Engineer: What is the target?

Analyst: A PASTA domain-containing protein from Mycobacteriaceae, possibly just one domain of it. The nanobody's site spans several strands and their neighbouring loops, offering both hydrophobic side chains and polar groups.

Engineer: Here is the target sequence: MKNRIAVGTIVFGASFALTAPPAMAAPPTWTMPDIRGMNLAAAEKAFTAATEGSGVKLTPVNLFGPGVVINLTNWTVCSQSPRAGGTIRAKSQPAVGVNRPNKC

And the starting nanobody: EVQLVESGGGLVQAGGSLRLSCAASGSISRIIASRWYRQAPGKQRELVASITSSGRTYYVDSVKGRFTISRDNAENTLYLQMNSLKPEDTAVYYCWDFISSDETSYYWGQGTQVTVSS

A model of the two together, with the target as the first chain:
């Protein structure tokens, strides 16, 4: 998230103005790395580093069959959300579409 | 945000056909992939079919040859044509979209009931 202070409606002072925009505490945001084409295990490490160990989870989805993603080293990132350079917040639900190596 | 609404479910005799629709509305940027899942009572939700933005499809073996997934990108609508329906196809069917977003990357529909009688 951009560093702004959120405000509900509205209290001022100055001789005392009666409305304030919400004061926004600026919770941290992070930038989505470009992880397309990476081995999923490496992509998870890059994602964790980019989110500074915040606990935001990257959800892998096998878009090309029912195979469950268990061993991360067996998968390649084919697509991602957000896009590289996109914003990640604590409530974000980032995800990657994966397939077996060389199968994107 | 995005909402997915399924329709087209109902009661049908074995051997019959239904076409399910899933309309996506809201702030839709780019749909990366779409899926149909189903859940029979007391069972876990299972994948039925998927389609990617490039048009690649996947079907579980139990529906291959009988079901066809398709998408109308202009209308942001996902379809499942279900032919040669069997009682074991009875379930609530859910659509699922994977969408490029800084917020929520995937969305579920509310489900539509399909009941196939003997």
């Amino acid at each position: 998230m951009k560093n702004r202070i959120a405000v509900g409606t509205i209290v001022f002072g100055a001789s005392f103005a009666l409305t304030a925009p919400p004061a926004m505490a600026a919770p941290p945001t992070w930038t989505m790395p470009d992880i397309r084409g990476m081995n999923l295990a490496a992509a998870e490490k890059a994602f964790t580093a980019a989110t500074e160990g915040s606990g935001v989870k990257l959800t892998p989805v096998n878009l090309f069959g029912p195979g469950v993603v268990i061993n991360l080293t067996n998968w390649t990132v084919c697509s991602q959300s957000p896009r590289a350079g996109g914003t990640i917040r604590a409530k974000s639900q980032p995800a990657v579409g994966v397939n077996r190596p060389n199968k994107c | 945000e995005v909402q997915l609404v399924e329709s087209g479910g109902g009661l049908v005799q074995a051997g019959g056909s239904l076409r399910l629709s899933c309309a996506a509305s809201g702030s839709i940027s780019r749909i990366i992939a779409s899926r149909w899942y189903r859940q029979a009572p007391g069972k876990q939700r299972e994948l039925v079919a998927s389609i990617t933005s490039s048009g690649r499809t996947y079907y579980v073996d139990s529906v291959k040859g009988r079901f066809t997934i398709s998408r109308d990108n202009a209308e942001n609508t996902l379809y499942l044509q279900m032919n040669s329906l069997k009682p074991e196809d009875t379930a609530v069917y859910y659509c699922w979209d994977f969408i490029s977003s800084d917020e929520t990357s995937y969305y579920w529909g509310q489900g539509t009931q399909v009941t196939v009688s003997s």

How should I read the comparisons?

Analyst: All structures and outcomes here are computed predictions, plausible but untested by experiment. Each mutant carries substitutions in the nanobody and is compared with the template, the best design so far. Numbering runs sequentially along each chain, without an antibody scheme.

Engineer: What does A33F+S50L do?

Analyst: A33 in CDR1 packs against target L63, and S50 in CDR2 hydrogen-bonds to that residue's backbone. The mutant scores far below the template, with no reliable binding pose. Enlarging both side chains may crowd L63, though their effects can't be separated.

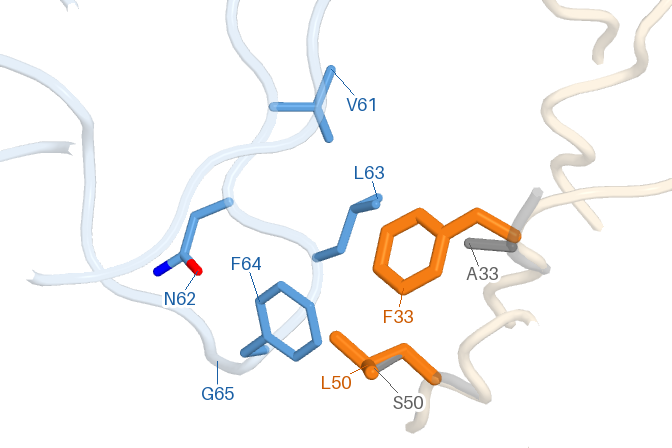
A33F+S50L is overlaid on the template's pose near target N62, L63 and F64, with old side chains gray, new ones orange and target residues blue. Only one of the repeated predictions is pictured each time, with dashes for its possible hydrogen bonds; a bond that most other predictions lack is treated as absent in the text.

Engineer: And Y58D+F98N?

Analyst: Y58 in CDR2 lies against target F64, G65 and P66, while F98 in CDR3 rests on target L63, S81, A95 and V96. This pair scores far below the template. The nanobody sits differently, and neither new residue keeps a steady contact. Small polar groups probably cannot replace rings on these largely nonpolar patches.

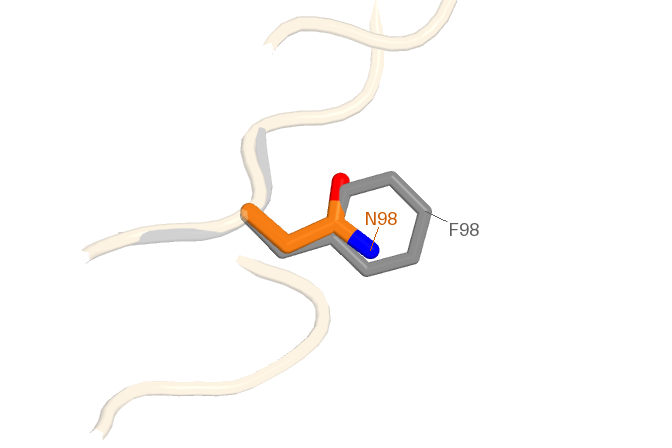
F98N is shown with the template overlaid on the mutant's pose.

Engineer: What about D102E+T104R, in CDR3?

Analyst: D102 packs against target T87 and uses its backbone to hydrogen-bond with target S92, while T104 only grazes target Q93. The mutant scores above the template and replaces it. E102 keeps those contacts, adding packing on target G86 and a hydrogen bond to the T87 backbone. R104 still only grazes Q93, so glutamate's extra reach is the likelier explanation, although neither substitution appears alone.

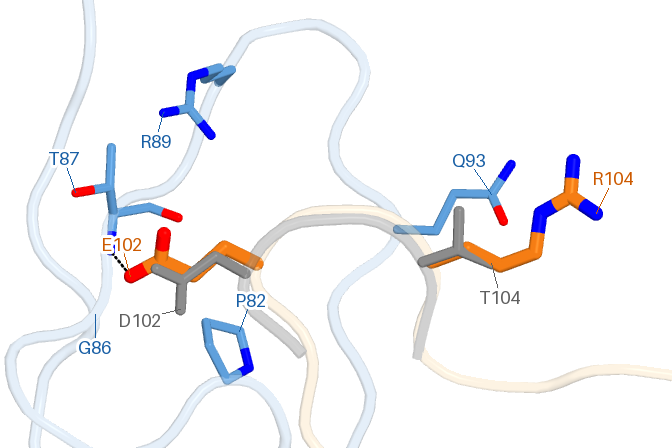
D102E+T104R is shown beside target G86, T87, R89 and Q93.

Engineer: How does F98L+I99T compare?

Analyst: F98 sits on the patch around target A95, and I99 bonds through its backbone to target S81. The result scores far below the template. T99 keeps that bond and nanobody R35 gains one to the target G65 backbone, but L98 merely brushes target L63 and A95. Leucine is hydrophobic, yet seems too small to cover this patch.

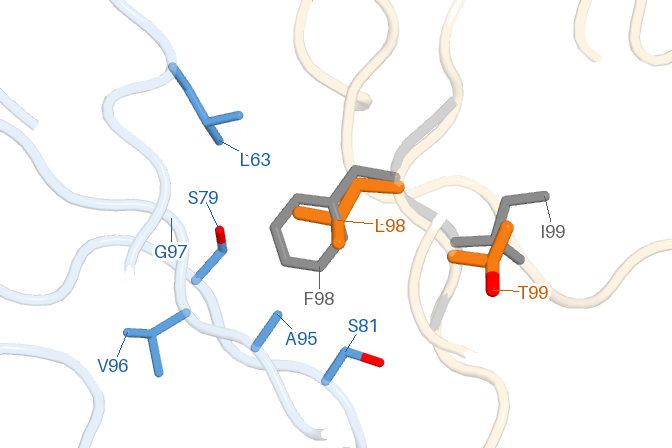
F98L+I99T is shown near target L63, S81, A95 and V96.

Engineer: Take S50T+W96E+F98I+E102D.

Analyst: S50 bonds to the target L63 backbone, W96 in CDR3 packs on target V61 and L63 near F98, and E102 reaches target G86 and T87. Together these score far below the template, without a dependable pose. The starting design has a pose with D102, so losing two aromatics and putting charge beside hydrophobic residues is more suspect.

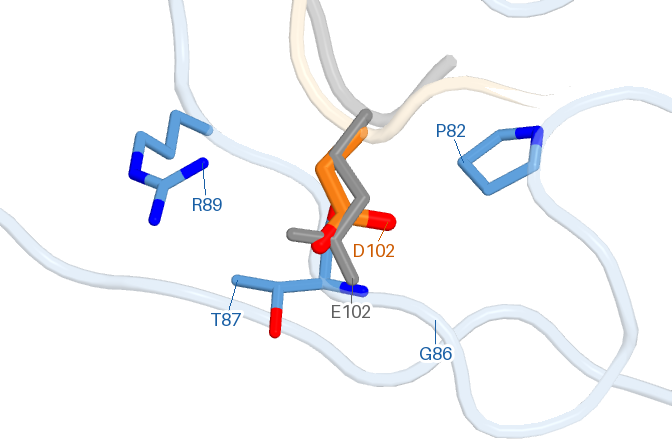
E102D is shown beside target P82, G86, T87 and R89.

Engineer: What happens with S50G+E102Q?

Analyst: S50 has its bond to target L63, and E102 contacts target G86, T87 and S92. This one scores below the template. Q102 preserves those contacts and framework L47 gains packing on target P66, but G50 has no lasting contact. The cost could lie in the missing hydroxyl, or in removing negative charge near target R89.

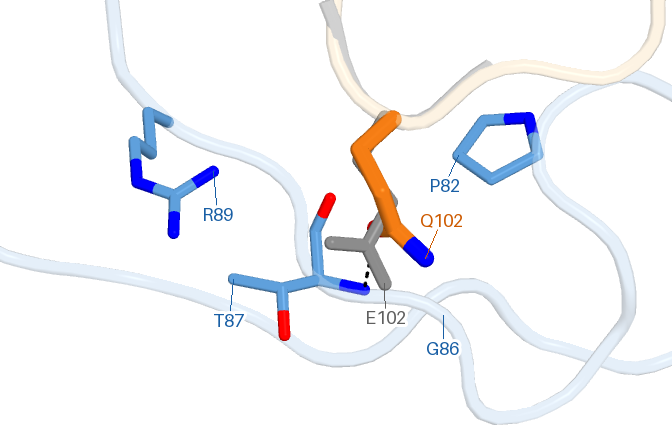
E102Q is shown beside target G86, T87 and R89.

Engineer: And F98Y+S105T?

Analyst: F98 covers the patch including target V96, and S105 in CDR3 hydrogen-bonds to target S81 and the Q93 backbone. Conservative as both substitutions look, the mutant scores far below the template. No pose is trustworthy. The added hydroxyl may suit the nonpolar patch poorly, or threonine's branch may disturb the loop.

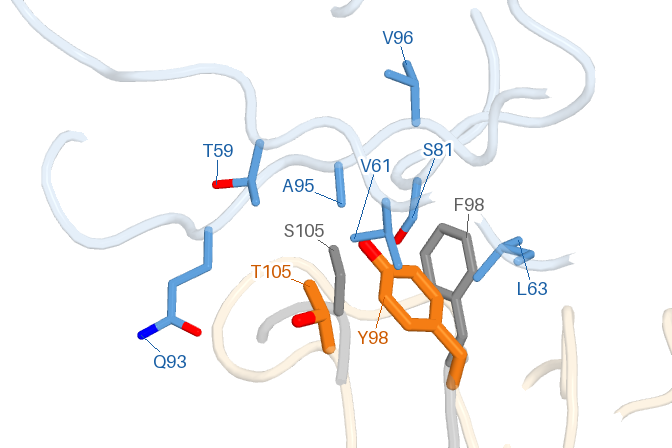
F98Y+S105T is shown near target L63, S81, Q93 and V96.

Engineer: What do the predictions say about S101N+E102V?

Analyst: In CDR3, S101 bonds through its backbone to target S81, and E102 lies along target G86 and T87. They score far below the template once substituted. N101 only skims target S81 and P82, and V102 loses steady contact, though nanobody S105 gains a bond to the target A95 backbone. Backbone bonds go too, suggesting that these side chains help position the loop.

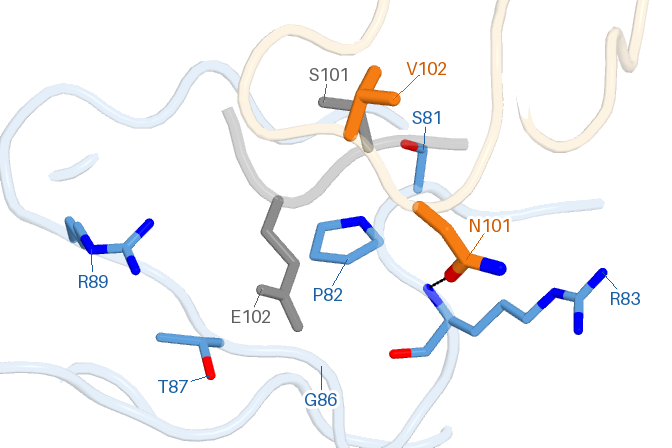
S101N+E102V is shown near target S81, P82, G86 and T87.

Engineer: How about S105D+Y106T?

Analyst: S105 bonds to target S81 and Q93, while Y106 in CDR3 now only brushes target T59. The mutant scores far below the template and has no well-defined pose. Aspartate may be costly to tuck against the target, and threonine gives up a ring, but no contacts are available to settle it.

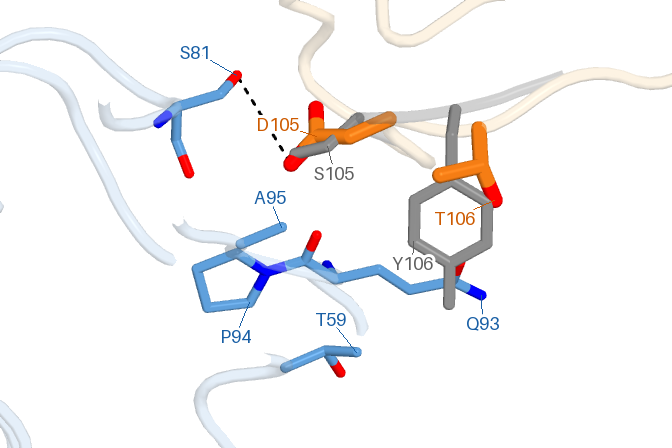
S105D+Y106T is shown near target T59, S81, Q93 and A95.

Engineer: Consider I32L+S50Y+W96D+Y106S.

Analyst: I32 in CDR1 grazes target S79, Q80 and S81. S50 and W96 both contact target L63, and Y106 brushes target T59. The combination scores far below the template. In a different pose, L32 packs on target L63, Y50 skims target N62, D96 packs on target Q93, and S106 hydrogen-bonds to Q93. These contacts apparently don't compensate for leaving the original fit.

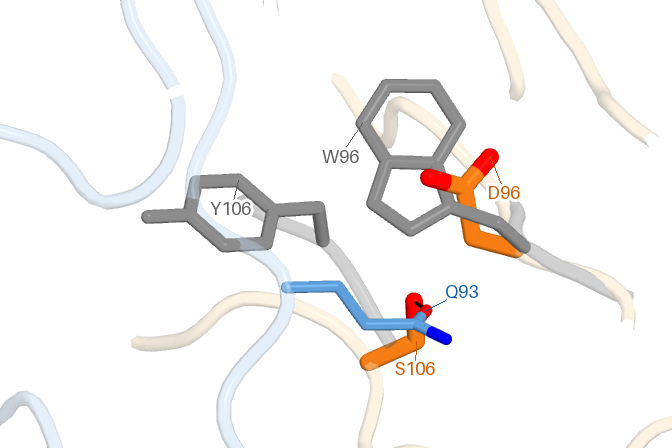
W96D+Y106S is shown beside target Q93, with the template overlaid on the mutant's pose.

Engineer: Where does I99Q+S105L land?

Analyst: I99 bonds to target S81 through its backbone, and S105 bonds to target S81 and Q93. The mutant scores far below the template, and its placement is uncertain. Leucine may be too bulky here, or glutamine may alter the loop's shape.

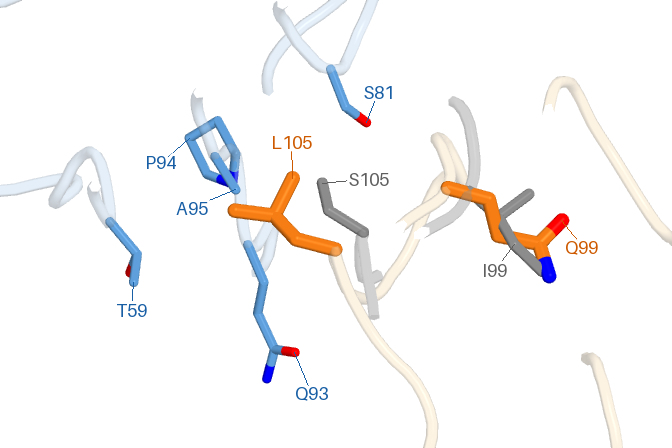
I99Q+S105L is overlaid on the template's pose near target S81, Q93 and A95.

Engineer: And S50V+S101N?

Analyst: S50 bonds to the target L63 backbone, and the S101 backbone to target S81. Again the mutant scores far below the template, with no convincing pose. Both mutants with N101 fare poorly, hinting that a small residue fits better, but each has a second substitution.

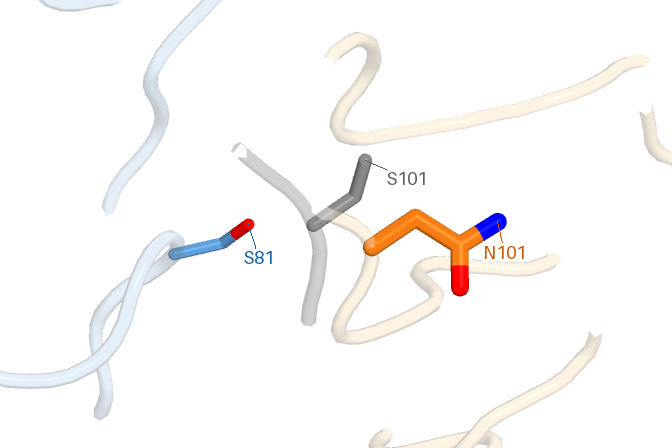
S101N is overlaid on the template's pose beside target S81.

Engineer: What does T52D+S105F give?

Analyst: T52 in CDR2 packs against target F64, and S105 sits by target S81 and Q93. The pair scores far below the template. No reliable pose emerges. Charge beside F64 and a large ring in place of serine are both plausible causes.

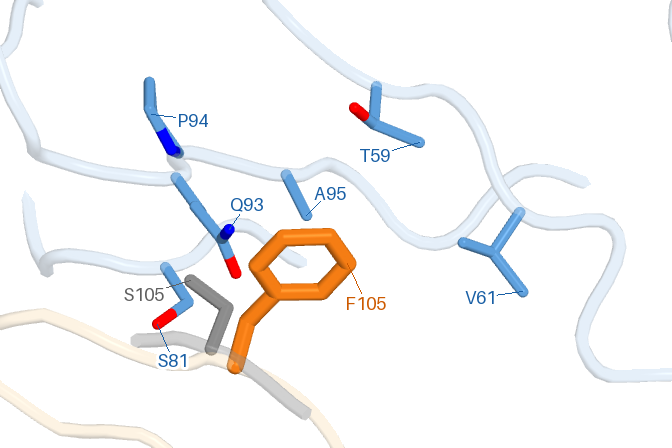
S105F is shown near target S81, Q93, P94 and A95.

Engineer: How does W96F+F98S+I99G+R104L fare?

Analyst: W96 and F98 share target L63, I99 bonds to target S81, and R104 grazes target Q93. With all four changed, the mutant scores far below the template. The pose shifts, with F96 on target V61, L104 on target S79, and S98 and G99 making no consistent contact. Less hydrophobic bulk and a more flexible backbone probably unseat CDR3.

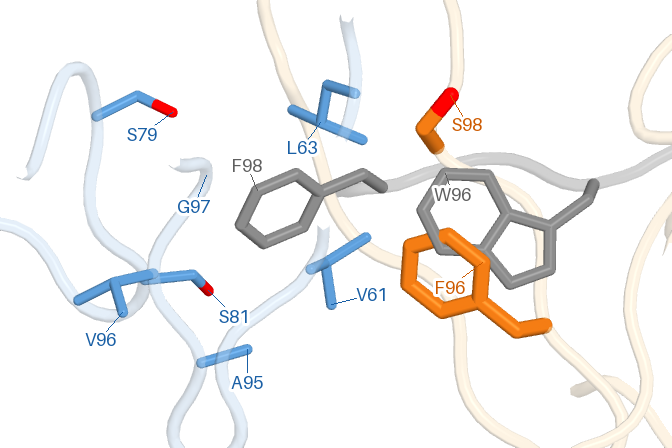
W96F+F98S is shown near target V61, L63, A95 and V96.

Engineer: What about R56Y+Y106H?

Analyst: R56 in CDR2 packs on target F64 and bonds to the backbone of target K103 and C104, while Y106 brushes target T59. This scores below the template. Y56 packs on F64 and bonds to its backbone, but the K103 and C104 bonds disappear. H106 has no steady contact, and nanobody S50 loses its bond. Arginine may be better suited to reaching the target's C-terminus.

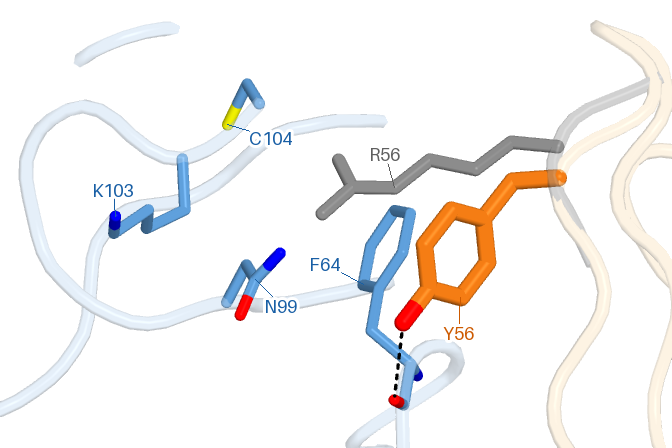
R56Y is shown near target F64, K103 and C104.

Engineer: And A33L+S105P?

Analyst: A33 packs on target L63, and S105 hydrogen-bonds to target S81 and Q93. The mutant scores above the template and takes its place. L33 still packs on L63, and P105 rests against Q93. Nanobody I32, L47 and F98 gain packing on target S79, P66 and V61 respectively, while S50 loses its bond and T52 and R56 leave target F64. Leucine may fill space better and proline may stiffen CDR3, but neither earns the credit alone. Evidently the serine bonds at 50 and 105 are dispensable here.

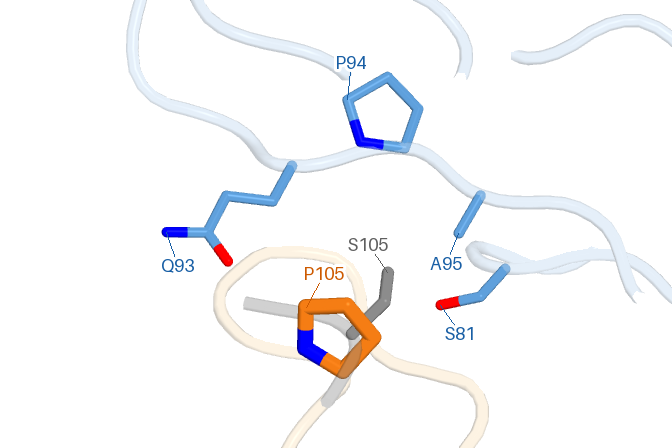
S105P is shown near target S81, Q93, P94 and A95.

Engineer: What does R30S+S100H+E103D+Y106F do?

Analyst: R30 in CDR1 grazes target S79. In CDR3, S100 skims target Q80 through R83, E103 has a salt bridge with target R89 and a backbone bond with Q93, and Y106 now packs on target V61. Scoring above the template, this mutant becomes the new one. S30 hydrogen-bonds to target R83, while H100 packs on R83 and bonds to the target Q80 backbone. D103 keeps its predecessor's contacts, F106 covers target T59, V61 and A95, and nanobody I99 regains its bond to target S81. Removing a positive charge near R83 and broadening the packing could both help.

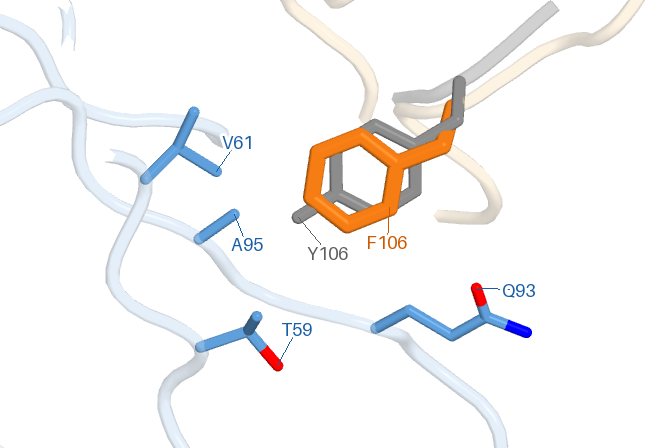
Y106F is shown near target T59, V61 and A95.

Engineer: How about I32S+T57I+S101L+P105V?

Analyst: I32 packs on target S79, T57 in CDR2 grazes target F64, S101 bonds through its backbone to target S81, and P105 rests on target Q93. The mutant scores far below the template and lacks a credible pose. Lost packing at 32, bulk at 101 or a looser loop without proline could each contribute.

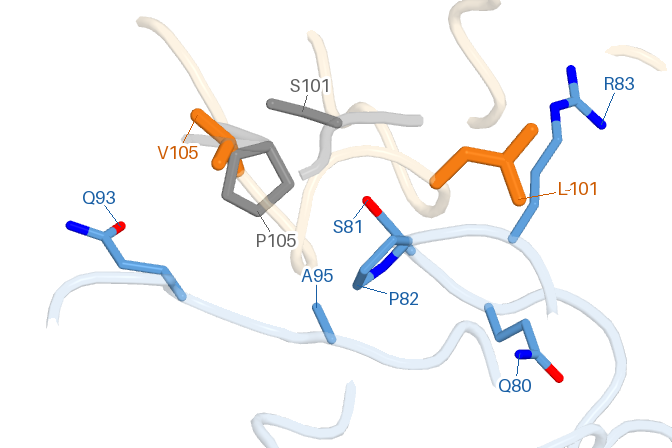
S101L+P105V is overlaid on the template's pose near target S81, P82 and Q93.

Engineer: Which design is best overall?

Analyst: The one carrying R30S+A33L+S100H+D102E+E103D+T104R+S105P+Y106F. It scores far above the starting design, and its predicted interface is confident.

Its sequence is: EVQLVESGGGLVQAGGSLRLSCAASGSISSIILSRWYRQAPGKQRELVASITSSGRTYYVDSVKGRFTISRDNAENTLYLQMNSLKPEDTAVYYCWDFIHSEDRPFYWGQGTQVTVSS

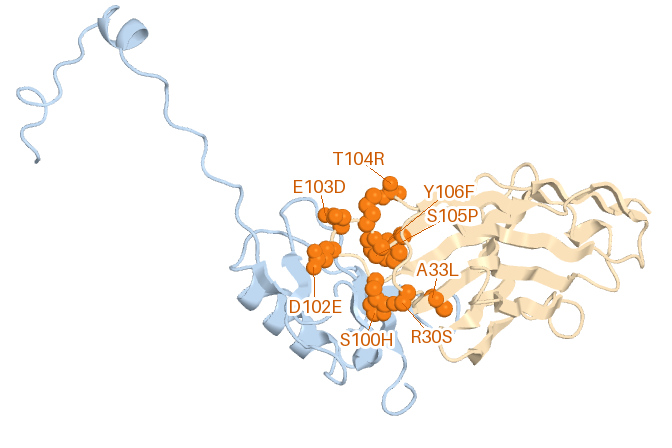
The final complex has the target in pale blue and the nanobody in pale orange, with side chains that differ from the start as orange spheres.

Engineer: So what does this target want from a binder?

Analyst: The predictions favor hydrophobic cover for target V61, L63, A95 and V96, supplied by L33, F98 and F106. Every mutant that replaces F98 scores far below its template, though always with other substitutions. Nanobody Y58 and L47 cover the target's loop around G65 and P66, while R35 and R56 bond to the backbone of target N62 and K103.

CDR3 also carries the polar contacts. The backbones of I99 and S101 bond to target S81, the long E102 reaches target T87, and the acidic D103 pairs with target R89. Nanobody S30 and H100 engage target R83, and proline suits position 105.

Since the substitutions come in groups, the cautions are inferences. The predictions disfavor replacing F98 or Y58, putting charge at 96, enlarging 50 or 101, and placing bulky, branched or acidic side chains at 105.